A methionine on a strand of the target, a bacterial DUF4440 domain-containing protein, sits amid a site where hydrophobic side chains lie beside acidic ones.

Target sequence: MSKNFNTFFTLCLISLFIISCETNTTFDIERARSDIDKQNKKYMEFYNGGDAFGVASLHTDDAIVMPPNIDLIKGKTAIEKVISDEISAGATDLVFTTLDMYGSEDYVTEVGRYSLNVKDNGEIIMNDSGKYVVLWKHISKNNWLMKADIWNSDLPIKK

Starting minibinder: SIGTLRTAARQAQILFRLYKIGFGRQILDVMRELAEAALAAAERDPDPLAPRYAELFRRLIDAVDRDDEAAMQRVMDDFERLNR

Folding the sequences together gives this model.
Amino acid sequence: MSKNFNTFFTLCLISLFIISCETNTTFDIERARSDIDKQNKKYMEFYNGGDAFGVASLHTDDAIVMPPNIDLIKGKTAIEKVISDEISAGATDLVFTTLDMYGSEDYVTEVGRYSLNVKDNGEIIMNDSGKYVVLWKHISKNNWLMKADIWNSDLPIKK
Amino acid sequence: SIGTLRTAARQAQILFRLYKIGFGRQILDVMRELAEAALAAAERDPDPLAPRYAELFRRLIDAVDRDDEAAMQRVMDDFERLNR
């Protein structure tokens, strides 16, 4: 009886250990990185191609964009208008460089750098660069959308 | 030439528009530098309209230095009228 109880407790402990190991899964950040890199490529293609609707489509319906020195912008429709206004003013040649990504299956935080030009009739009148943090939301399978975006310029503030 | 001054006025309007939609305060410094160069050009231009452009670029530089966005906007409105 004592040996049978010890064997039974051992089997139960092994079963509990196996169950615990099966629930201890790790998030595959490299798969998420690959999928988010594709979304960043689409963003640059849409922006540089003049497609504000395409850029806005990479955001969740309730997304928040936080530009410097103005109030936050909420919602896909408001984001589309701001992007359309930027493109219409001559912002182009947008490039993102991802520095790092962190997160979980549901949300990934991206830290990166951006650069762009402002052009007037083909003349570069301003060159801007800076850094951003983006919160990506996992929608389904390979689909990630931007839920929050904060960025600011590296250009010095004079005075 | 007067065409150079019109172009500078349009470019100031572009930079101010981008500032207002969130490109950050640093774009005002770019706009101020453009206005300084345009003011110098306007002060040397013999065109009868050049003094009017010079006045507007002086007002813009002053508005940027005072961080007076309403004054910047009034200059942009005046550029629009002058460039017509």

That methionine is Met126, and the binder's first two helices both rest against it. Each round makes substitutions in the reference, the best binder so far. All structures and outcomes here are computed, and none has been tested experimentally.

Q: What follows from changing leucine 15 to isoleucine in helix 1 and glutamate 33 to methionine in helix 2?

A: Computed binding goes down sharply, with no reliable placement of the binder. Leu15 lay against target Ile125 and Met126, and Glu33 formed a salt bridge with target Lys158. Either change could be responsible.

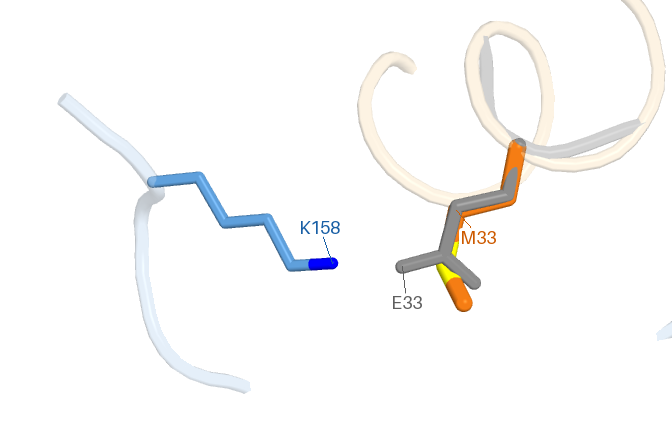
Glutamate 33 to methionine near target Lys158, overlaid on the earlier pose, with the old side chain gray, the new orange and the target blue. The close-ups each come from a single predicted structure, whose polar contacts are dashed; the text follows the consensus of the predictions, so the two can differ.

Q: What about arginine 17 to methionine in helix 1, with aspartate 29 to glutamine in helix 2?

A: The pair is predicted to weaken binding greatly, leaving the pose uncertain. Arg17 only grazed target Ala89, while Asp29 hydrogen-bonded to the backbone of target Lys158.

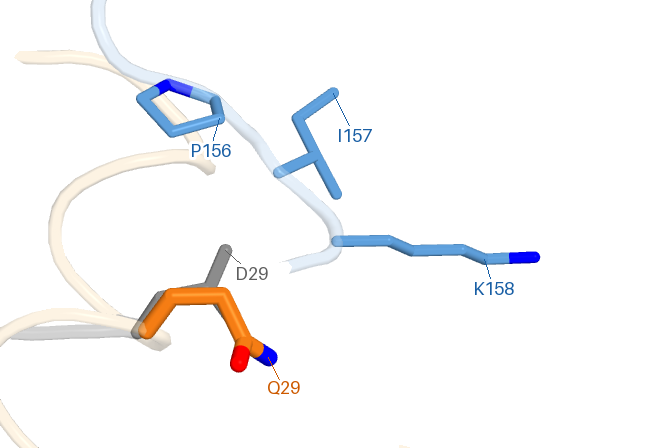
Aspartate 29 to glutamine, beside target Pro156, Ile157 and Lys158.

Q: Suppose helix 2 changes arginine 25 to glycine and aspartate 29 to leucine?

A: Computed binding goes down. Glycine gives up most of the contact with target Asn69. Leucine meets target Pro156, but its side chain cannot hydrogen-bond to Lys158, and binder Glu33 loses its salt bridge too.

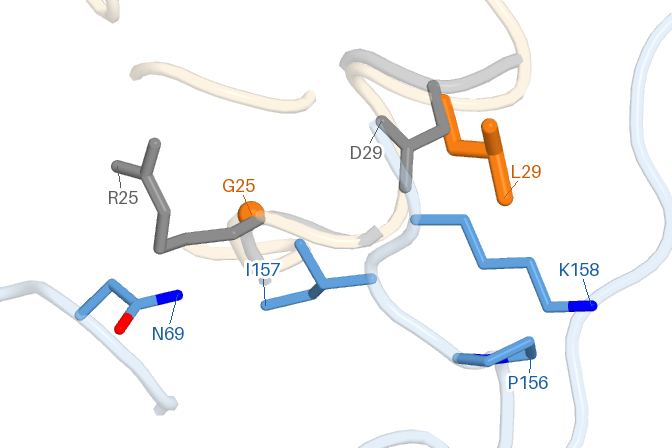
Arginine 25 to glycine and aspartate 29 to leucine, near target Asn69, Pro156 and Lys158.

Q: What does valine 64 to isoleucine do in helix 3?

A: It is predicted to weaken binding. Neither side chain steadily touches the target. Binder Gln26 slips off target Pro156, but the contacts do not explain why.

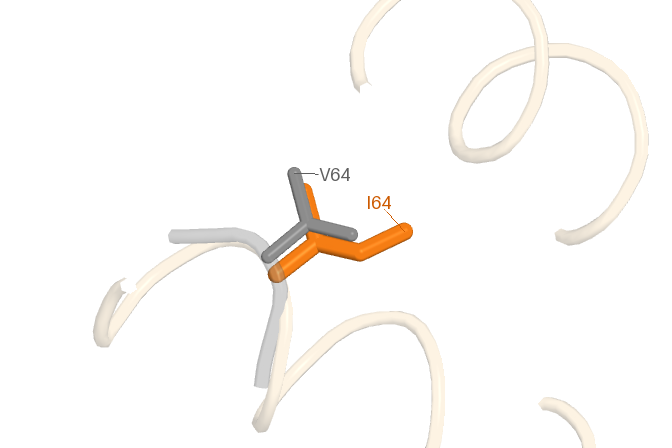
Valine 64 to isoleucine, with no target residue nearby.

Q: How does helix 2 take glutamine 26 to arginine with aspartate 29 to proline?

A: Computed binding goes down. Arg26 gains a salt bridge to target Asp128 and a hydrogen bond to Ser153. However, hydrogen bonds to the target backbone at Leu155 and Lys158 disappear, along with binder Glu33's salt bridge, perhaps outweighing those gains.

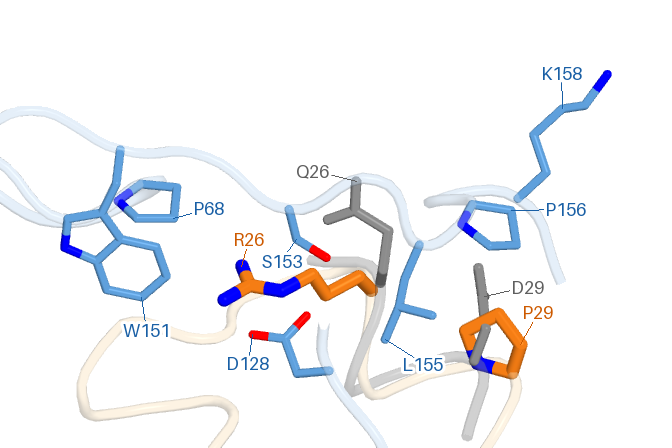
Glutamine 26 to arginine and aspartate 29 to proline, near target Asp128, Ser153, Leu155 and Lys158.

Q: And lysine 20 to leucine with isoleucine 21 to tyrosine, late in helix 1?

A: Computed binding goes far down, and no dependable pose emerges. Lys20 hardly reached target Ile70, whereas Ile21 rested on target Asp85 and Glu86, where tyrosine may be too bulky.

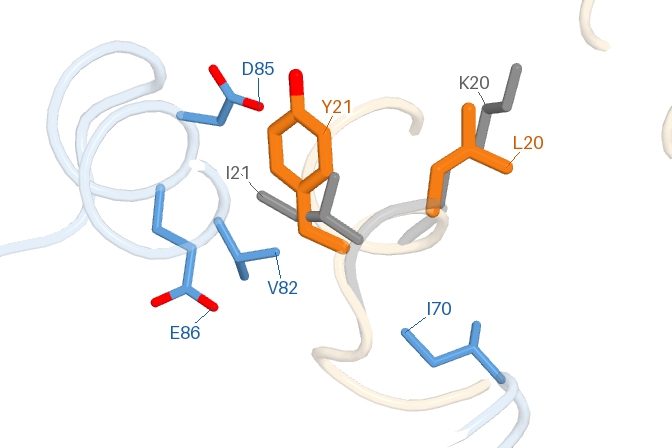
Lysine 20 to leucine and isoleucine 21 to tyrosine, near target Ile70, Asp85 and Glu86.

Q: What comes of isoleucine 27 to proline in helix 2, together with valine 64 to isoleucine?

A: Computed binding goes up, and this becomes the reference. Pro27 keeps the contact with target Met126, which binder Phe23 now joins, while Ile64 stays off the interface. Since Ile64 alone was unfavorable, proline is the likely contributor, perhaps because its rigid ring suits the start of a helix.

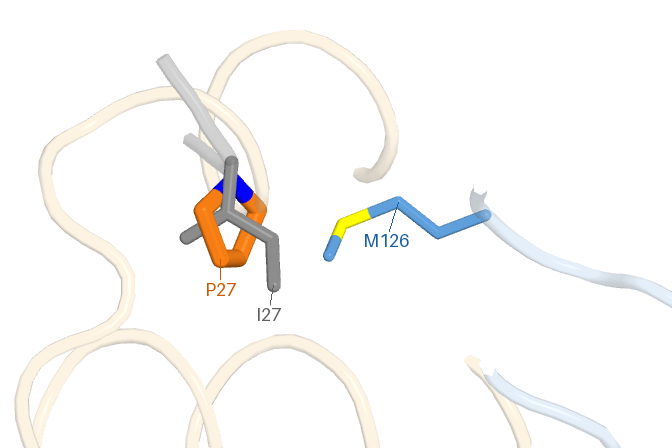
Isoleucine 27 to proline, beside target Met126.

Q: What if helix 1 changes arginine 10 to asparagine and isoleucine 21 to lysine?

A: This is predicted to weaken binding severely, and the binder cannot be placed with confidence. Asparagine lacks the charge that paired Arg10 with target Asp120. Lysine might seem suited to target Asp85 and Glu86, but may fit them less snugly than isoleucine.

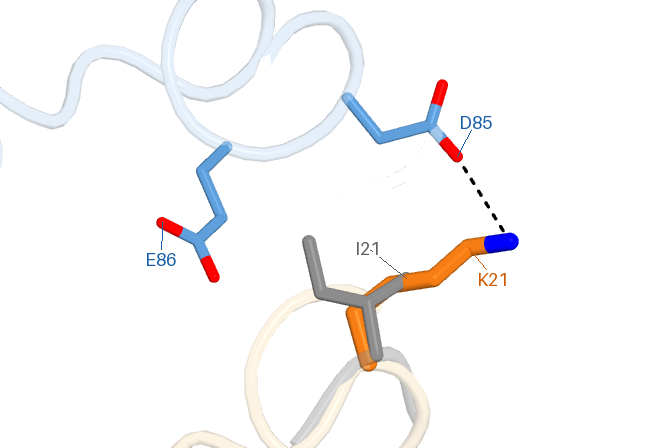
Isoleucine 21 to lysine, near target Asp85 and Glu86.

Q: How do arginine 17 to tyrosine and glutamine 26 to tryptophan fare?

A: Computed binding goes down steeply, without a trustworthy pose. In the reference, Arg17 leans on target Ala89 and Gln26 on target Met126 and Leu155. Large rings may crowd either spot.

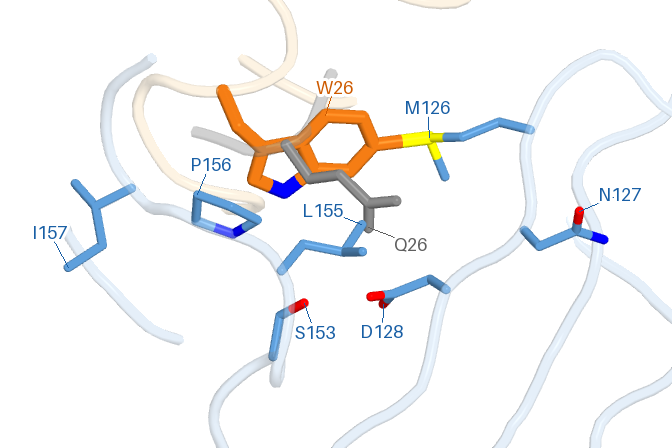
Glutamine 26 to tryptophan, near target Met126, Asp128 and Leu155.

Q: What happens with leucine 34 to arginine in helix 2?

A: The substitution is predicted to strengthen binding and is carried forward. Leucine had no lasting target contact. The longer, positive arginine forms a salt bridge with target Glu123, lies against Ile125 and hydrogen-bonds to its backbone, plausibly helping by extending the interface.

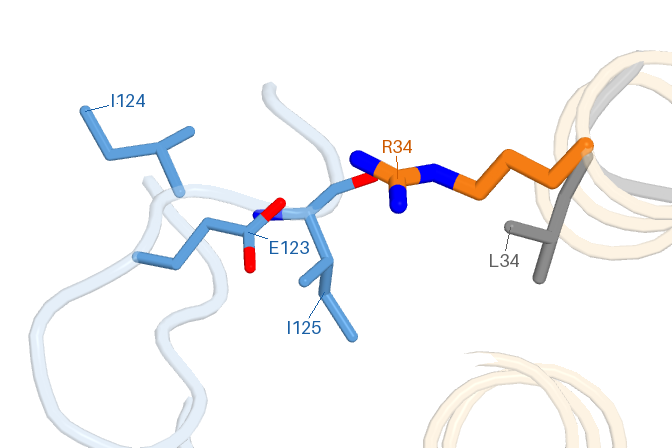
Leucine 34 to arginine, beside target Glu123, Ile124 and Ile125.

Q: What of leucine 18 to lysine in helix 1, with phenylalanine 23 to tyrosine in the following loop?

A: Computed binding goes down heavily, and the pose becomes doubtful. Leu18 covered target Ala89 and Val118, and Phe23 touched target Glu86, Leu116 and Met126. Burying a charge or a hydroxyl in this largely nonpolar patch is probably costly.

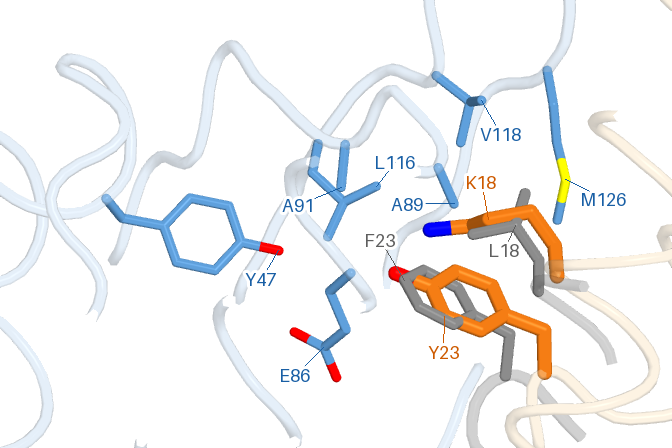
Leucine 18 to lysine and phenylalanine 23 to tyrosine, near target Ala89, Leu116, Val118 and Met126.

Q: Where does leucine 15 to proline lead?

A: Computed binding goes far down. Position 15 lets go of target Ile125 and Met126, while binder Arg10 and Gln11 lose their links to target Asp120 and Glu123, respectively. Proline in mid-helix probably distorts this whole stretch.

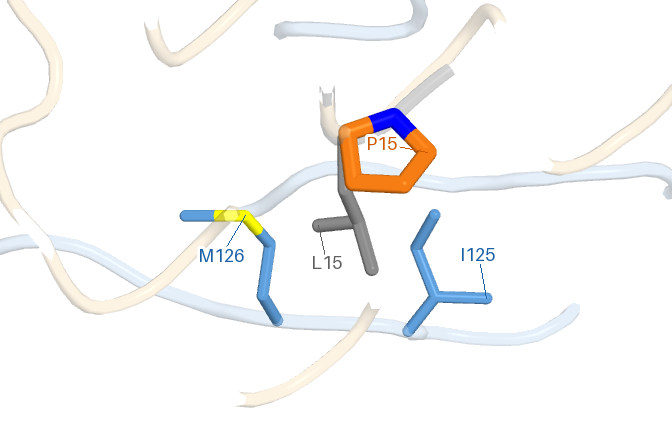
Leucine 15 to proline, near target Ile125 and Met126.

Q: And isoleucine 14 to valine in helix 1, with glutamine 26 to alanine?

A: Together they are predicted to weaken binding greatly. Val14 keeps target Ile125 but loses Ala89 and Asp120, and binder Ala26 and Phe23 both miss target Met126. The shorter side chains seem to leave gaps.

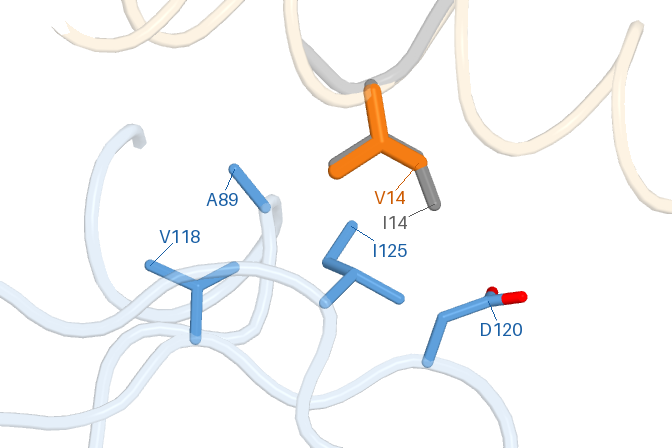
Isoleucine 14 to valine, near target Ala89, Asp120 and Ile125.

Q: What does phenylalanine 23 to tyrosine do alone?

A: Computed binding goes down sharply. The ring still meets target Glu86 and Met126 but loses Leu116, suggesting that the hydroxyl fits poorly. A new hydrogen bond from binder Arg17 to target Ser88 does not compensate.

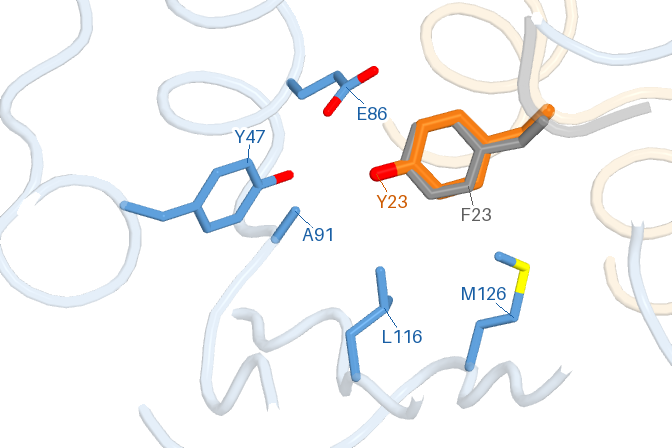
Phenylalanine 23 to tyrosine, among target Glu86, Leu116 and Met126.

Q: How about glutamine 11 to arginine in helix 1, with glutamine 26 to arginine?

A: Computed binding goes up, giving a new reference. Where Gln11 hydrogen-bonded to target Asp120 and Glu123, Arg11 forms salt bridges, although binder Arg34 loses its own to Glu123. Arg26 adds hydrogen bonds to target Asn127 and contact with Asp128. Positive charge plausibly suits this acidic stretch, but neither substitution can be credited alone.

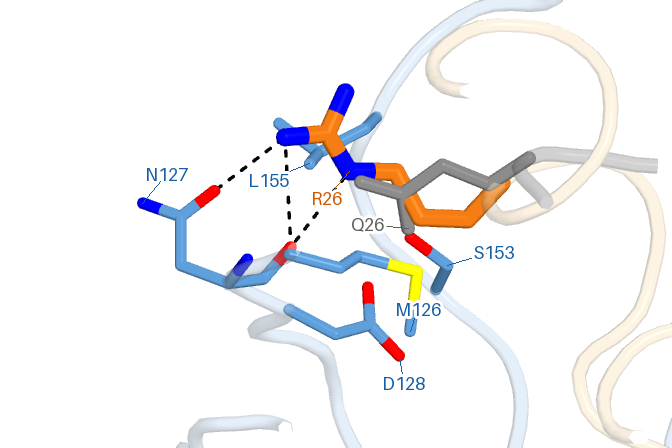
Glutamine 26 to arginine, beside target Met126, Asn127, Asp128 and Leu155.

Q: What results from glycine 24 to serine in the binder's loop?

A: It is predicted to weaken binding by a wide margin. Both residues merely brush target Pro68 and Asn69, though binder Arg26 loses a hydrogen bond to target Asn127. The contacts explain little, and the turn may need glycine's backbone freedom.

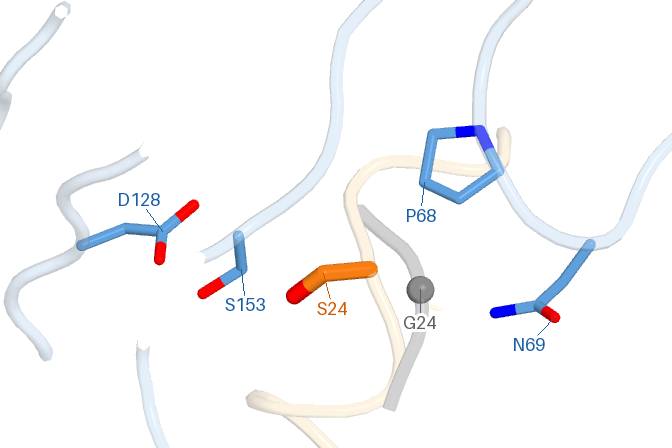
Glycine 24 to serine, near target Pro68, Asn69, Asp128 and Ser153.

Q: Suppose the substitution is arginine 10 to leucine?

A: Computed binding goes down. The salt bridge to target Asp120 vanishes, which is the likely cause, and leucine finds no steady partner. Binder Ile14 also leaves target Ala89.

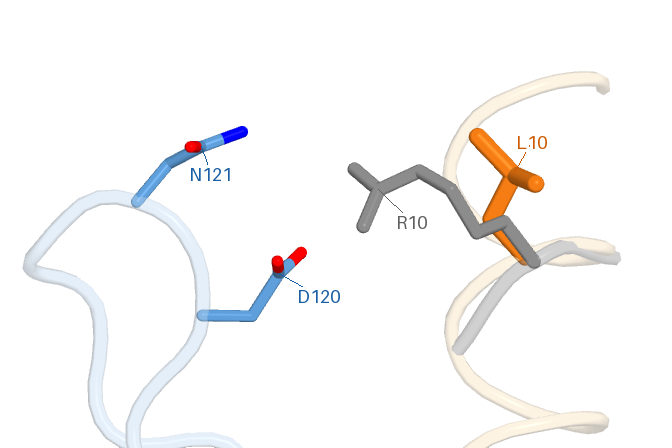
Arginine 10 to leucine, near target Asp120 and Asn121.

Q: What do arginine 11 to aspartate and aspartate 29 to glutamate bring?

A: They are predicted to weaken binding. Glu29 preserves the contacts with target Ile157 and Lys158. Asp11 forfeits the salt bridges and puts negative charge beside target Asp120, so repulsion is a likely, though not isolated, cause.

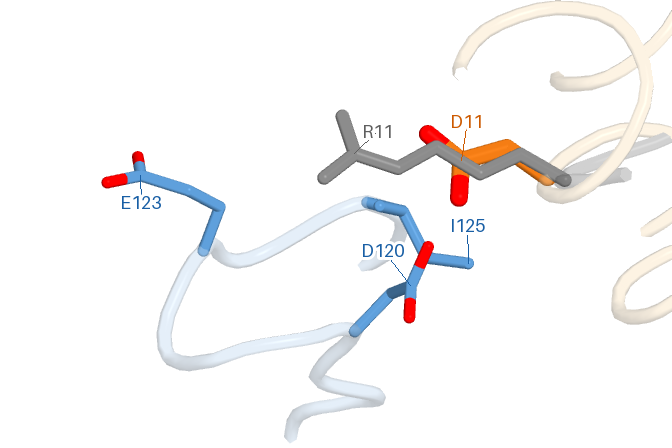
Arginine 11 to aspartate, near target Asp120, Glu123 and Ile125.

The best design comes from round 15 and carries Arg11, Arg26, Pro27, Arg34 and Ile64. Its computed binding is far stronger than the starting design's, and its interface is modelled with confidence.

Final sequence: SIGTLRTAARRAQILFRLYKIGFGRRPLDVMRERAEAALAAAERDPDPLAPRYAELFRRLIDAIDRDDEAAMQRVMDDFERLNR

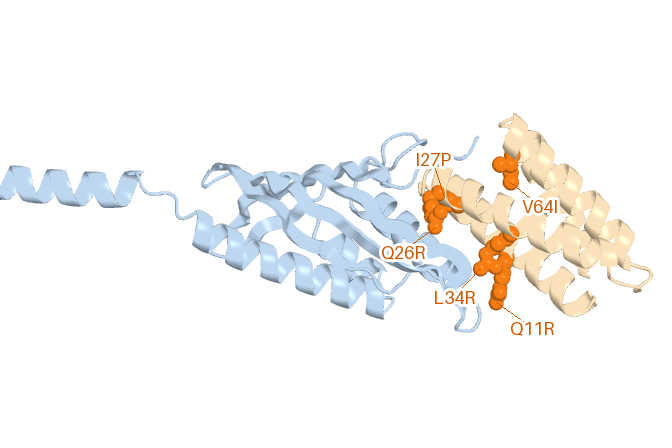
The final complex, with the target pale blue, the binder pale orange and substituted side chains as orange spheres.

The predictions favor a hydrophobic center: binder Ile14, Leu15 and Leu18 over target Ala89, Val118, Ile125 and Met126, with binder Phe23, Pro27 and Val30 gathered around that methionine and Ile21 against target Asp85 and Glu86. Around this center, they favor binder arginines at 10 and 11 facing the target's acidic Asp120 and Glu123, and at 26 and 34 hydrogen-bonding to the target strand. An acidic side chain at binder position 29 maintains the hydrogen bond to target Lys158's backbone.

They argue against shrinking the central side chains or making them polar, even by a hydroxyl on Phe23, and against proline midway through helix 1, serine in place of Gly24, or negative charge facing target Asp120.